# Substitutions in a minibinder against a YlxR protein

The target is a YlxR domain-containing protein from Gleimia.

Target sequence: MANPVMRQCVGCHKVTDRTELVRCAYNAETDAIEVGLSHQLPGRGVWVHADPKCLQKGIRSRGFTRTLKLMDLSKTSACTVEAMQKLAADVLQYARCVLQQS

Starting binder: NKEKELIKKLKKLAKKLKSVMIGNKDSKEYKKDLKEEMKEIEKAAGGDLSIFGDIFYILLSAVFVVSNKETRKEFLKEVEEAEKELDEILNQ

In silico complex, binder last:
Amino acid sequence: MANPVMRQCVGCHKVTDRTELVRCAYNAETDAIEVGLSHQLPGRGVWVHADPKCLQKGIRSRGFTRTLKLMDLSKTSACTVEAMQKLAADVLQYARCVLQQS
Amino acid sequence: NKEKELIKKLKKLAKKLKSVMIGNKDSKEYKKDLKEEMKEIEKAAGGDLSIFGDIFYILLSAVFVVSNKETRKEFLKEVEEAEKELDEILNQ
Repeated sequence: MANPVMRQCVGCHKVTDRTELVRCAYNAETDAIEVGLSHQLPGRGVWVHADPKCLQKGIRSRGFTRTLKLMDLSKTSACTVEAMQKLAADVLQYARCVLQQS
Repeated sequence: NKEKELIKKLKKLAKKLKSVMIGNKDSKEYKKDLKEEMKEIEKAAGGDLSIFGDIFYILLSAVFVVSNKETRKEFLKEVEEAEKELDEILNQ
């Protein structure tokens, strides 16, 4: 309970308390990378600050795709222009609705 | 050939993106247009973006921040470098 869970931001690579980051994971049902907690989207996660700079760096480096093991060409719909735009928007929206209330 | 034409299209996009990032114009409308152009290039490449190396994602990430004047300034140099790399590929 008292020990923080630390995660590395895929954008800036800073190790931070996971409560300051947004978790993303691959959803096989939608073939997309989505924002979601571990019990909602089980499996491997990637963590990022809800900040345009961190999102840009993560996308630029292909960090979301690489961390989630989606470099296989058969999963290209999760890595498209539209998919990356939607993911970035969803991360910022989640932070606005959840993290901003704290 | 097809690859060369796609690289030319991406270079044009990089030049347009650079112009928007330097200017004081309302960038929300340009962001939408730039995103649509990237989607067209992606479709024309058949989803295989490897011909661009990392350049496509460098530019895509810059489009994400184009509407934020403070953030986009930090990425202008990367867009300029991406344009130069595309030009070098075309002149080989």

All structures and binding outcomes here are computed predictions, not experimental measurements.

## Step 1: Met38Leu + Leu60Val

Q: What do Met38Leu in binder helix 2 and Leu60Val in helix 3 do?

A: The pair is predicted to impair binding, so the starting design remains the current lead. Binder Met38 grazes target Val81, while Leu60 rests against target Val81 and Met84. The variant cannot be placed reliably. Valine may be too short for this hydrophobic patch, though either substitution could be responsible.

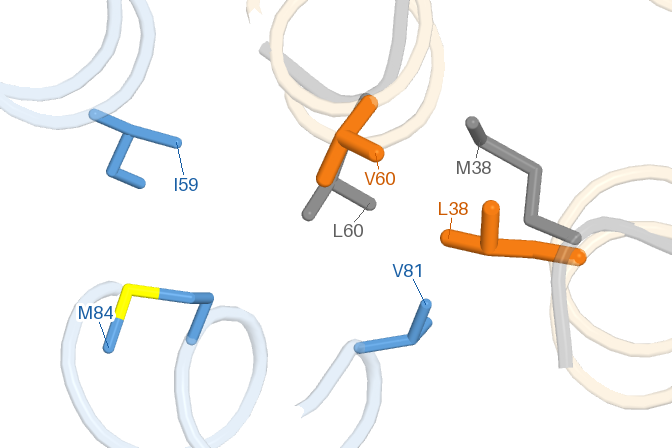
Met38Leu + Leu60Val overlaid on the earlier pose near target Ile59, Val81 and Met84, with old side chains gray, new ones orange and target residues blue. Each close-up shows one of several predicted models, with close polar atoms joined by dashes; the discussion ignores those that don't recur across predictions.

## Step 2: Lys31Arg + Glu74Asp

Q: How do the charge-preserving Lys31Arg (helix 2) and Glu74Asp (helix 4) fare?

A: They come out behind in the prediction. Binder Lys31 has no steady partner, but Glu74 forms a salt bridge with target Lys53. The shorter aspartate may reach it less easily, although the new pose is too uncertain to tell.

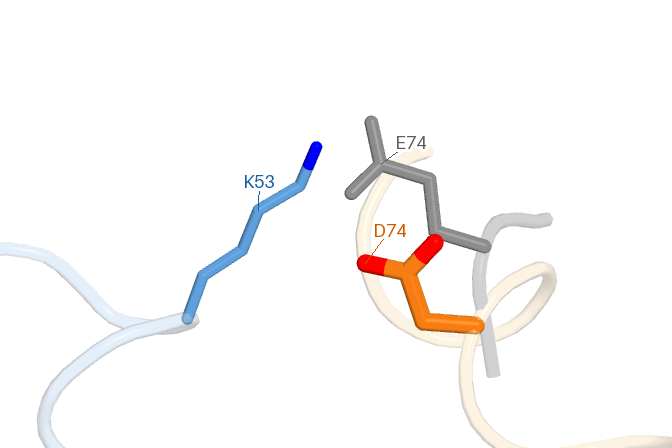
Glu74Asp beside target Lys53.

## Step 3: Asn68Asp + Thr71Ser

Q: What follows from Asn68Asp + Thr71Ser, in the loop between binder helices 3 and 4?

A: The pair is computed to be favorable and joins the current lead. Binder position 68 has no steady contact before or after. Thr71 brushes target Pro52 and Lys53, and Ser71 only the latter.

Elsewhere, binder Val66 gains packing with target Pro52 and Lys53, and binder Phe75 trades target Lys53 for Arg60. Binder Ile58 and Glu74 lose packing with target Arg60 and Lys53, respectively. The benefit may therefore be indirect, arising as the interface resettles.

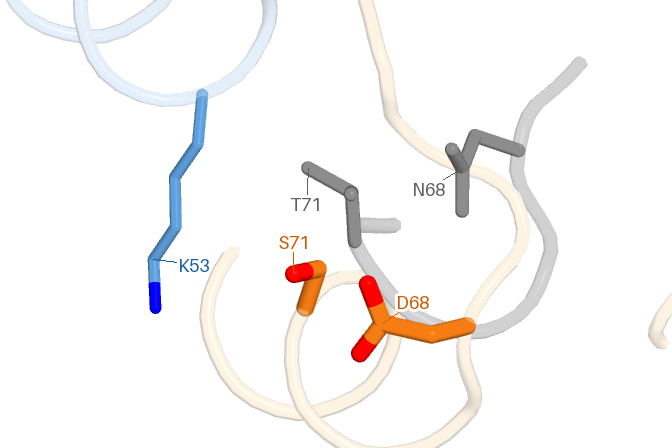
Asn68Asp + Thr71Ser near target Lys53, with the old binder overlaid on the new pose.

## Step 4: Ile58Gln + Phe64Leu

Q: What do Ile58Gln + Phe64Leu do in binder helix 3?

A: They are predicted to improve binding, and both are carried forward. Binder Ile58 only skims target Arg60, whereas Gln58 lies against it, and a polar amide plausibly suits that charged neighbor. Binder Phe64 meets target Gln56, Ile59, Gln85 and Ala88; the smaller Leu64 meets target Met84 and Gln85.

Binder Val65 and Asp68 also gain packing with target Pro52, and Ser71 with target Lys53, while binder Lys39 and Tyr57 lose some. Neither substitution can be credited alone.

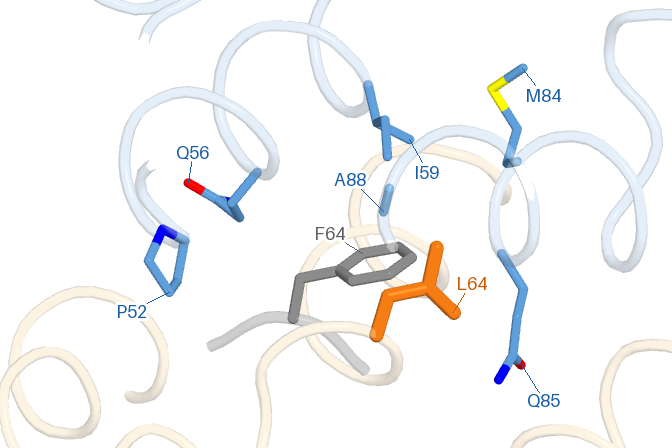
Phe64Leu among target Gln56, Ile59, Met84, Gln85 and Ala88.

## Step 5: Asp54Gln + Leu64Met

Q: How do Asp54Gln + Leu64Met, also in helix 3, compare with the current lead?

A: They come out far behind in the prediction, with no dependable pose. Neutral glutamine cannot keep binder Asp54's salt bridge to target Arg62, and the more flexible methionine may fit target Met84 and Gln85 less well than leucine.

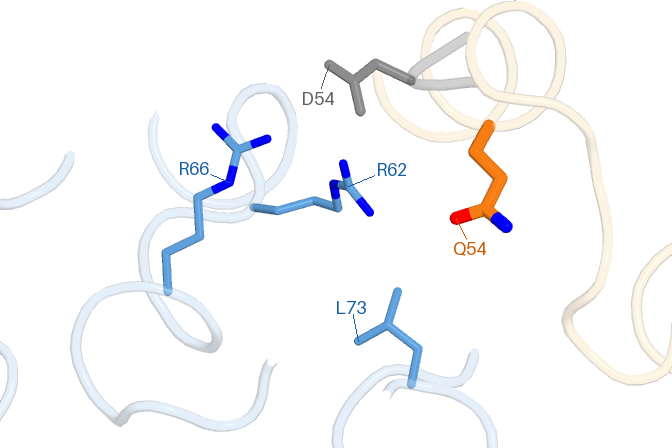
Asp54Gln overlaid on the earlier pose near target Arg62, Arg66 and Leu73.

## Step 6: Glu42Tyr + Leu64Val

Q: What happens with Glu42Tyr in helix 2 and Leu64Val in helix 3?

A: This is expected to hurt binding greatly. Binder Glu42 sits against target Thr80 and Val81, hydrogen-bonding to the latter's backbone. The new contacts are unresolved, but a bulky ring probably cannot copy that geometry, and valine may fall short of target Met84.

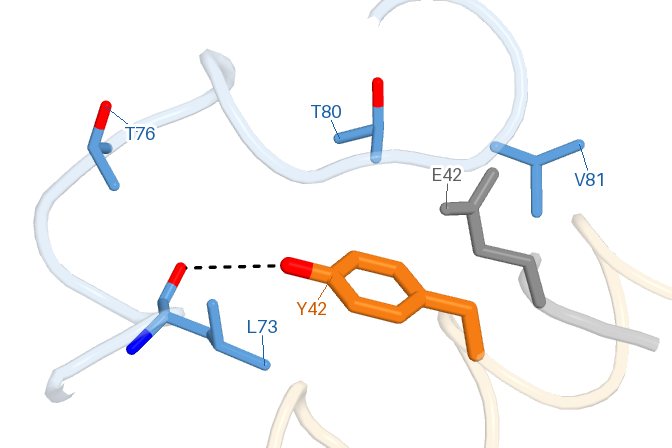
Glu42Tyr near target Leu73, Thr76, Thr80 and Val81.

## Step 7: Lys39Ala + Ser61Asn

Q: What is the effect of Lys39Ala (helix 2) with Ser61Asn (helix 3)?

A: The pair is computed to be strongly unfavorable, and its placement is uncertain. Alanine cannot make binder Lys39's salt bridge to target Glu82. Binder Ser61 hydrogen-bonds to target Gln56 and nestles against target Ile59 and Arg60, where asparagine may lack room.

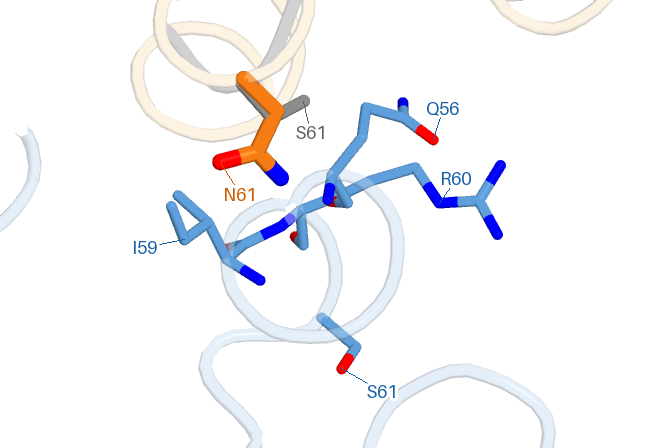
Binder Ser61Asn overlaid on the earlier pose near target Gln56, Ile59 and Arg60.

## Step 8: Ser61Gln + Leu64Trp

Q: How do Ser61Gln + Leu64Trp, two enlargements in helix 3, fare?

A: They are predicted to impair binding severely. No trustworthy pose emerges. Added bulk may crowd target Gln56 and Ile59 beside binder position 61, or target Met84 and Gln85 beside position 64.

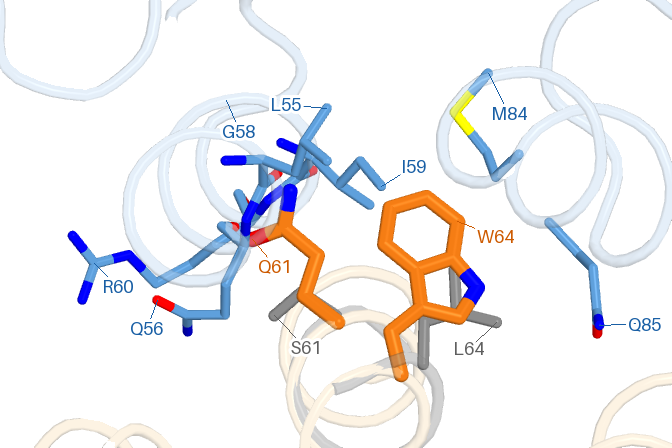
Ser61Gln + Leu64Trp overlaid on the earlier pose near target Gln56, Ile59, Arg60, Met84 and Gln85.

## Step 9: Tyr57Gln

Q: What does Tyr57Gln do on its own in helix 3?

A: It comes out far behind in the prediction. Binder Tyr57 leans on target Arg62 and Cys79 and hydrogen-bonds to the cysteine's backbone. The variant has no reliable placement. Glutamine can also hydrogen-bond, so tyrosine's reach and flat ring likely matter.

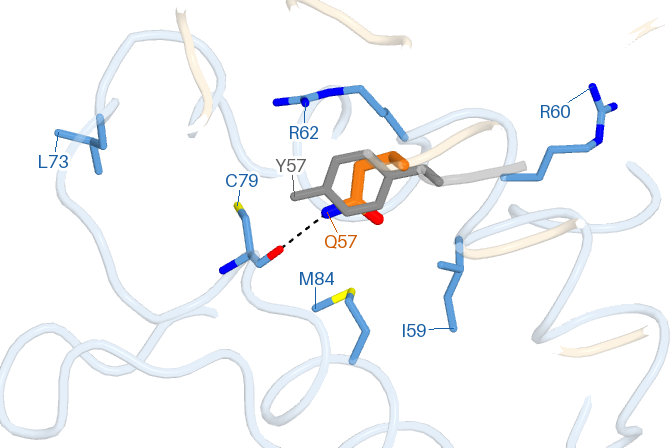
Tyr57Gln near target Arg60, Arg62, Leu73 and Cys79.

## Step 10: Val65Thr + Glu74Tyr

Q: What follows from Val65Thr in helix 3 and Glu74Tyr in helix 4?

A: The pair is expected to hurt binding. Binder Thr65 keeps valine's contacts with target Pro52 and Gln56. Binder Tyr74 presses against target Lys53 and hydrogen-bonds to it, whereas Glu74 in the current lead only grazes target Lys53 and Lys57. The cost may lie in threonine's polarity, the lost negative charge, or binder Tyr57's loss of packing with target Cys79.

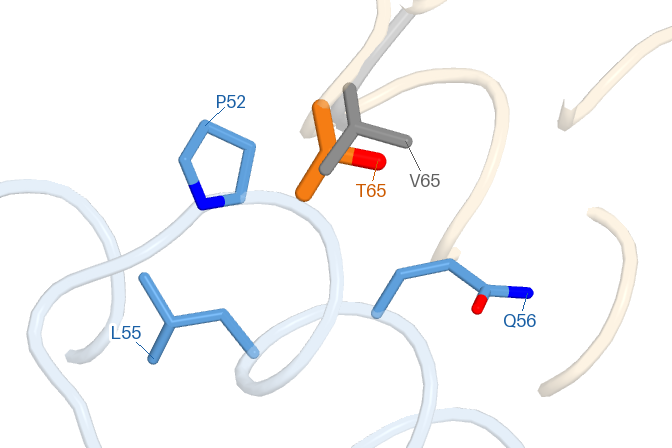
Val65Thr beside target Pro52, Leu55 and Gln56.

## Step 11: Lys35Tyr + Leu60Ile

Q: What happens with Lys35Tyr in helix 2 and Leu60Ile in helix 3?

A: The result is computed to be highly unfavorable. At binder position 35, tyrosine gives up the salt bridge to target Glu82, keeps target Gln85 and adds target Val81. Binder Ile60 retains target Val81 but loses Met84.

Binder Leu64 also loses target Met84, Asp68 loses target Pro52, and Lys39 loses its bridge to target Glu82, although binder Glu70 gains one to target Lys53. Isoleucine's branching near the backbone may disturb the packing, but its effect is not isolated.

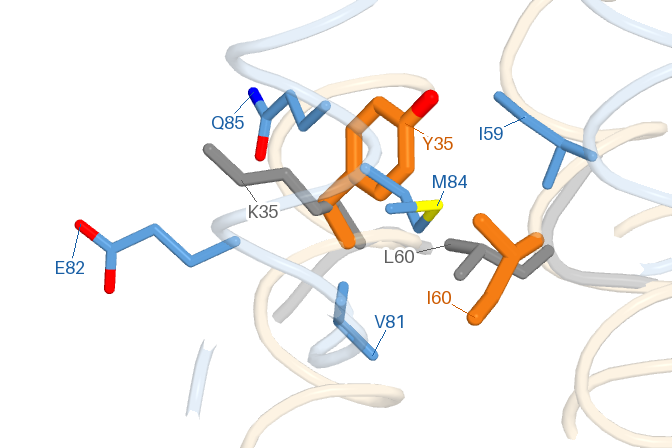
Lys35Tyr + Leu60Ile near target Val81, Glu82, Met84 and Gln85.

## Step 12: Tyr57Val + Ser61Ile

Q: What do Tyr57Val + Ser61Ile, both nonpolar replacements in helix 3, do?

A: They are predicted to impair binding sharply, leaving the pose in doubt. Neither new side chain can hydrogen-bond, so losing the links to target Cys79 and Gln56 is a plausible cause.

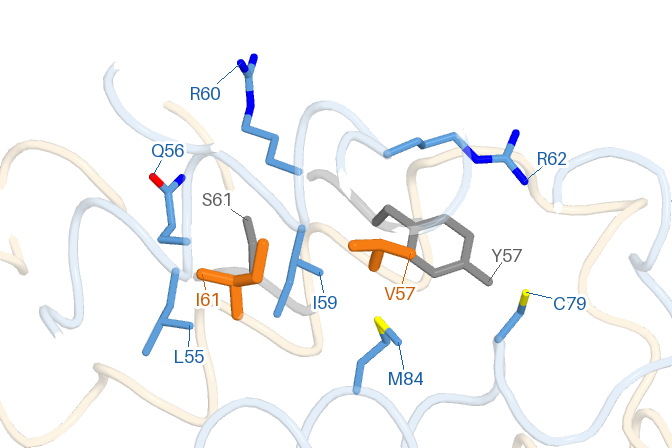
Tyr57Val + Ser61Ile near target Gln56, Ile59, Arg62 and Cys79.

## Step 13: Ser71Trp

Q: How does Ser71Trp fare in the loop before binder helix 4?

A: Tryptophan is expected to hurt considerably. Binder Ser71 sits against target Lys53, and the variant cannot be positioned with confidence. The large ring may crowd the target or distort the loop.

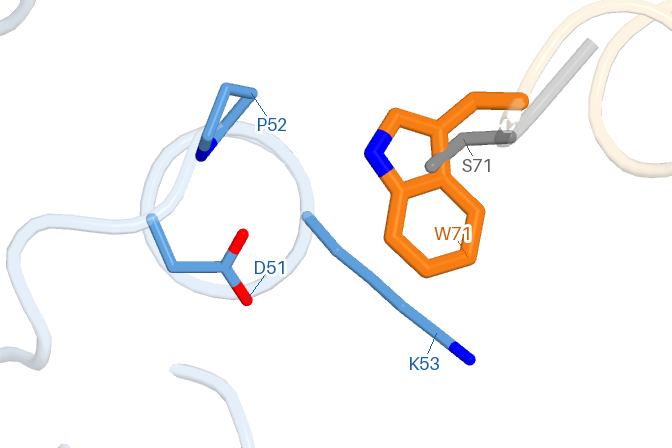
Ser71Trp beside target Asp51, Pro52 and Lys53.

## Step 14: Tyr57Gln + Ser61Ala

Q: What is the effect of Tyr57Gln + Ser61Ala in helix 3?

A: In the prediction, the pair comes out far behind, without a credible pose. Alanine lacks the hydroxyl that bonds to target Gln56. Because Tyr57Gln alone is already very costly, however, alanine's own effect is unknown.

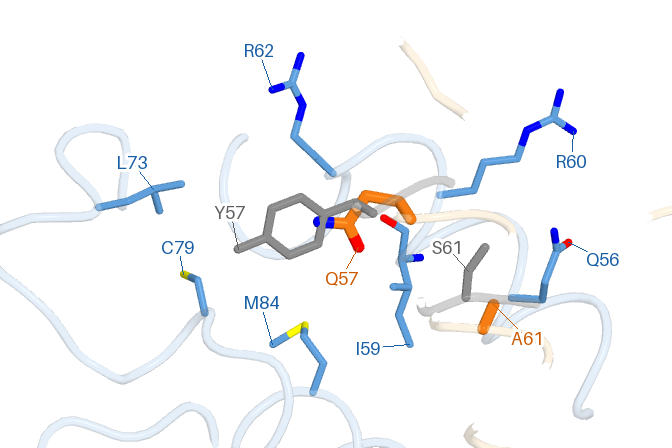
Tyr57Gln + Ser61Ala near target Gln56, Arg60, Arg62 and Cys79.

## Step 15: Ser50Gly

Q: What does Ser50Gly do in the loop before binder helix 3?

A: Predicted binding is essentially unchanged, and the current lead keeps serine. Neither side chain steadily engages the target. Binder Met38 gains packing with target Val81, without evident benefit.

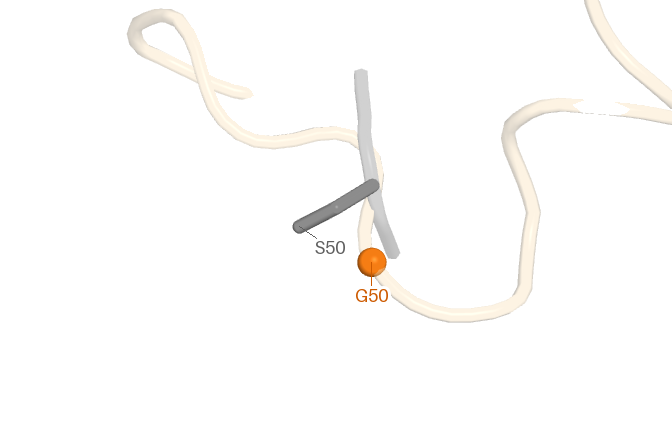
Ser50Gly, with no target residue near enough to draw.

## Step 16: Leu60Phe

Q: How does Leu60Phe fare in helix 3?

A: It is computed to be strongly unfavorable. Binder Leu60 fits against target Val81 and Met84, while the variant has no well-defined pose. Both residues are hydrophobic, which suggests that this site also selects for size and shape.

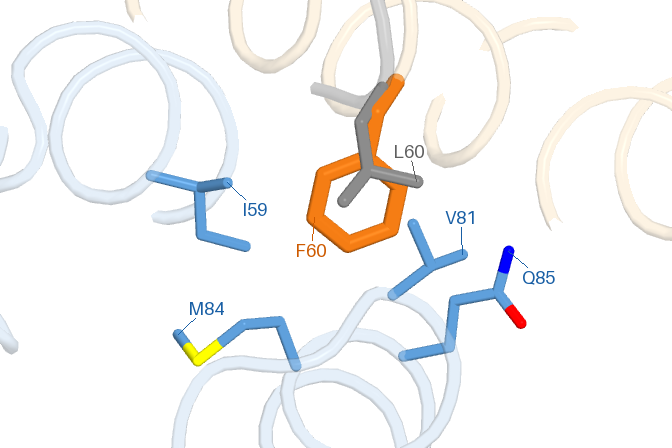
Leu60Phe among target Ile59, Val81, Met84 and Gln85.

## Step 17: Tyr57Trp + Leu64Arg

Q: What follows from Tyr57Trp + Leu64Arg in helix 3?

A: The pair is expected to hurt binding greatly, and the new contacts are uncertain. Tryptophan lacks the tyrosine hydroxyl suited to the backbone of target Cys79, and arginine would put a charge beside hydrophobic target Met84. Either could explain the loss.

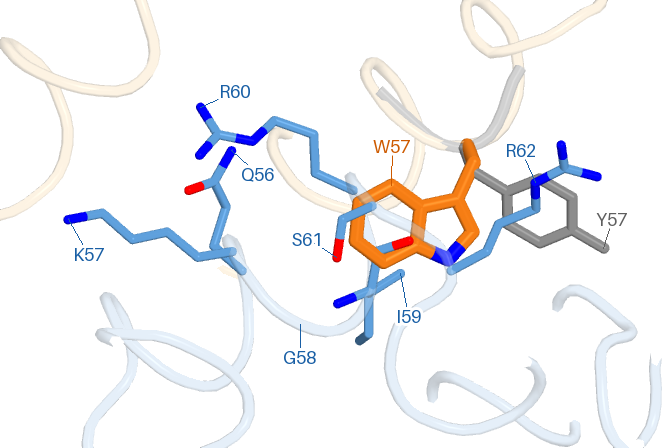
Tyr57Trp overlaid on the earlier pose near target Ile59, Arg60 and Arg62.

## Step 18: Lys35Leu

Q: What does Lys35Leu do in helix 2?

A: It comes out far ahead in the prediction and enters the current lead. Binder Leu35 keeps lysine's contact with target Gln85 but gives up the salt bridge to target Glu82. Binder Met38 now rests on target Val81, and Lys39 swaps its bridge to target Glu82 for packing. Binder Asp54 loses its bridge to target Arg62, and Tyr57 its packing with target Cys79.

Compact, helix-friendly leucine may seat helix 2 better, but the contacts do not fully explain so large a gain. The bulkier Tyr35 of step 11 came with Leu60Ile, so it offers no clean comparison.

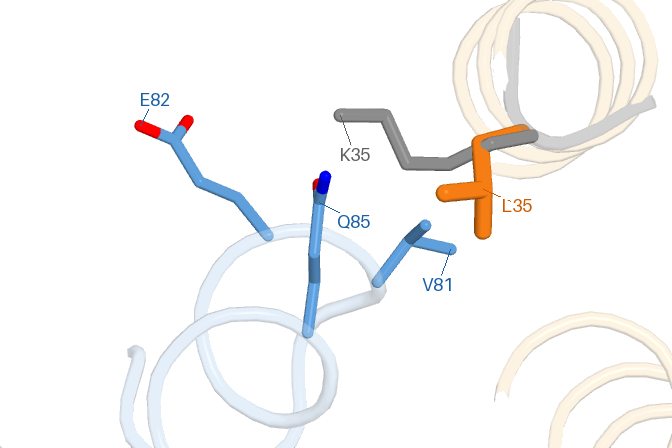
Lys35Leu beside target Val81, Glu82 and Gln85.

## Step 19: Ser67Gln

Q: How does Ser67Gln fare in the loop after binder helix 3?

A: It comes out about level in the prediction and is not kept. Neither serine nor glutamine holds a lasting contact with the target here.

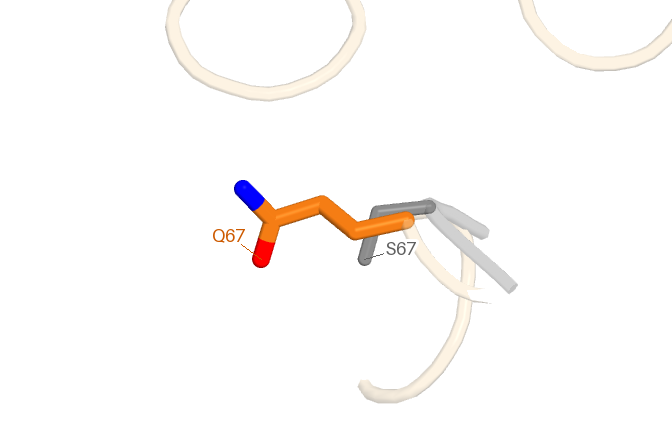
Ser67Gln, with no target residue near enough to draw.

## Lys35Leu + Ile58Gln + Phe64Leu + Asn68Asp + Thr71Ser

The best design overall combines the substitutions of steps 3, 4 and 18. It comes out far ahead of the start in the prediction, with a confidently modelled interface.

Final binder: NKEKELIKKLKKLAKKLKSVMIGNKDSKEYKKDLLEEMKEIEKAAGGDLSIFGDIFYQLLSAVLVVSDKESRKEFLKEVEEAEKELDEILNQ

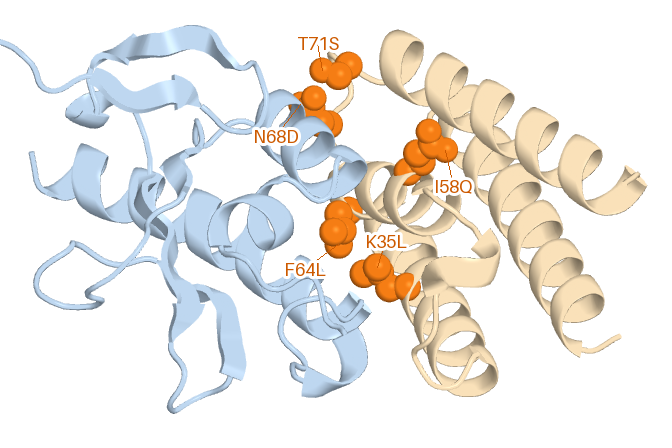
The final complex, with the target pale blue, the binder pale orange and side chains that differ from the start as orange spheres.

## What this target wants from a binder

The predictions favor medium-sized aliphatic side chains against target Val81, Met84 and Gln85, supplied by binder Leu35, Leu60 and Leu64. Only Leu35 has an isolated gain, and it comes despite lost salt bridges.

They also favor keeping the hydrogen bonds from binder Tyr57 and Glu42 to the backbones of target Cys79 and Val81, and from the small binder Ser61 to target Gln56. Binder Gln58, Glu74 and Glu78 offer polar or acidic partners to the basic patch of target Lys53, Lys57 and Arg60.

Single substitutions argue against glutamine at binder position 57, phenylalanine at 60 and tryptophan at 71. Paired ones caution, less conclusively, against enlarging Ser61 or replacing Glu42, Leu64 or Glu74. The loop substitutions tried at binder positions 50 and 67 make little predicted difference.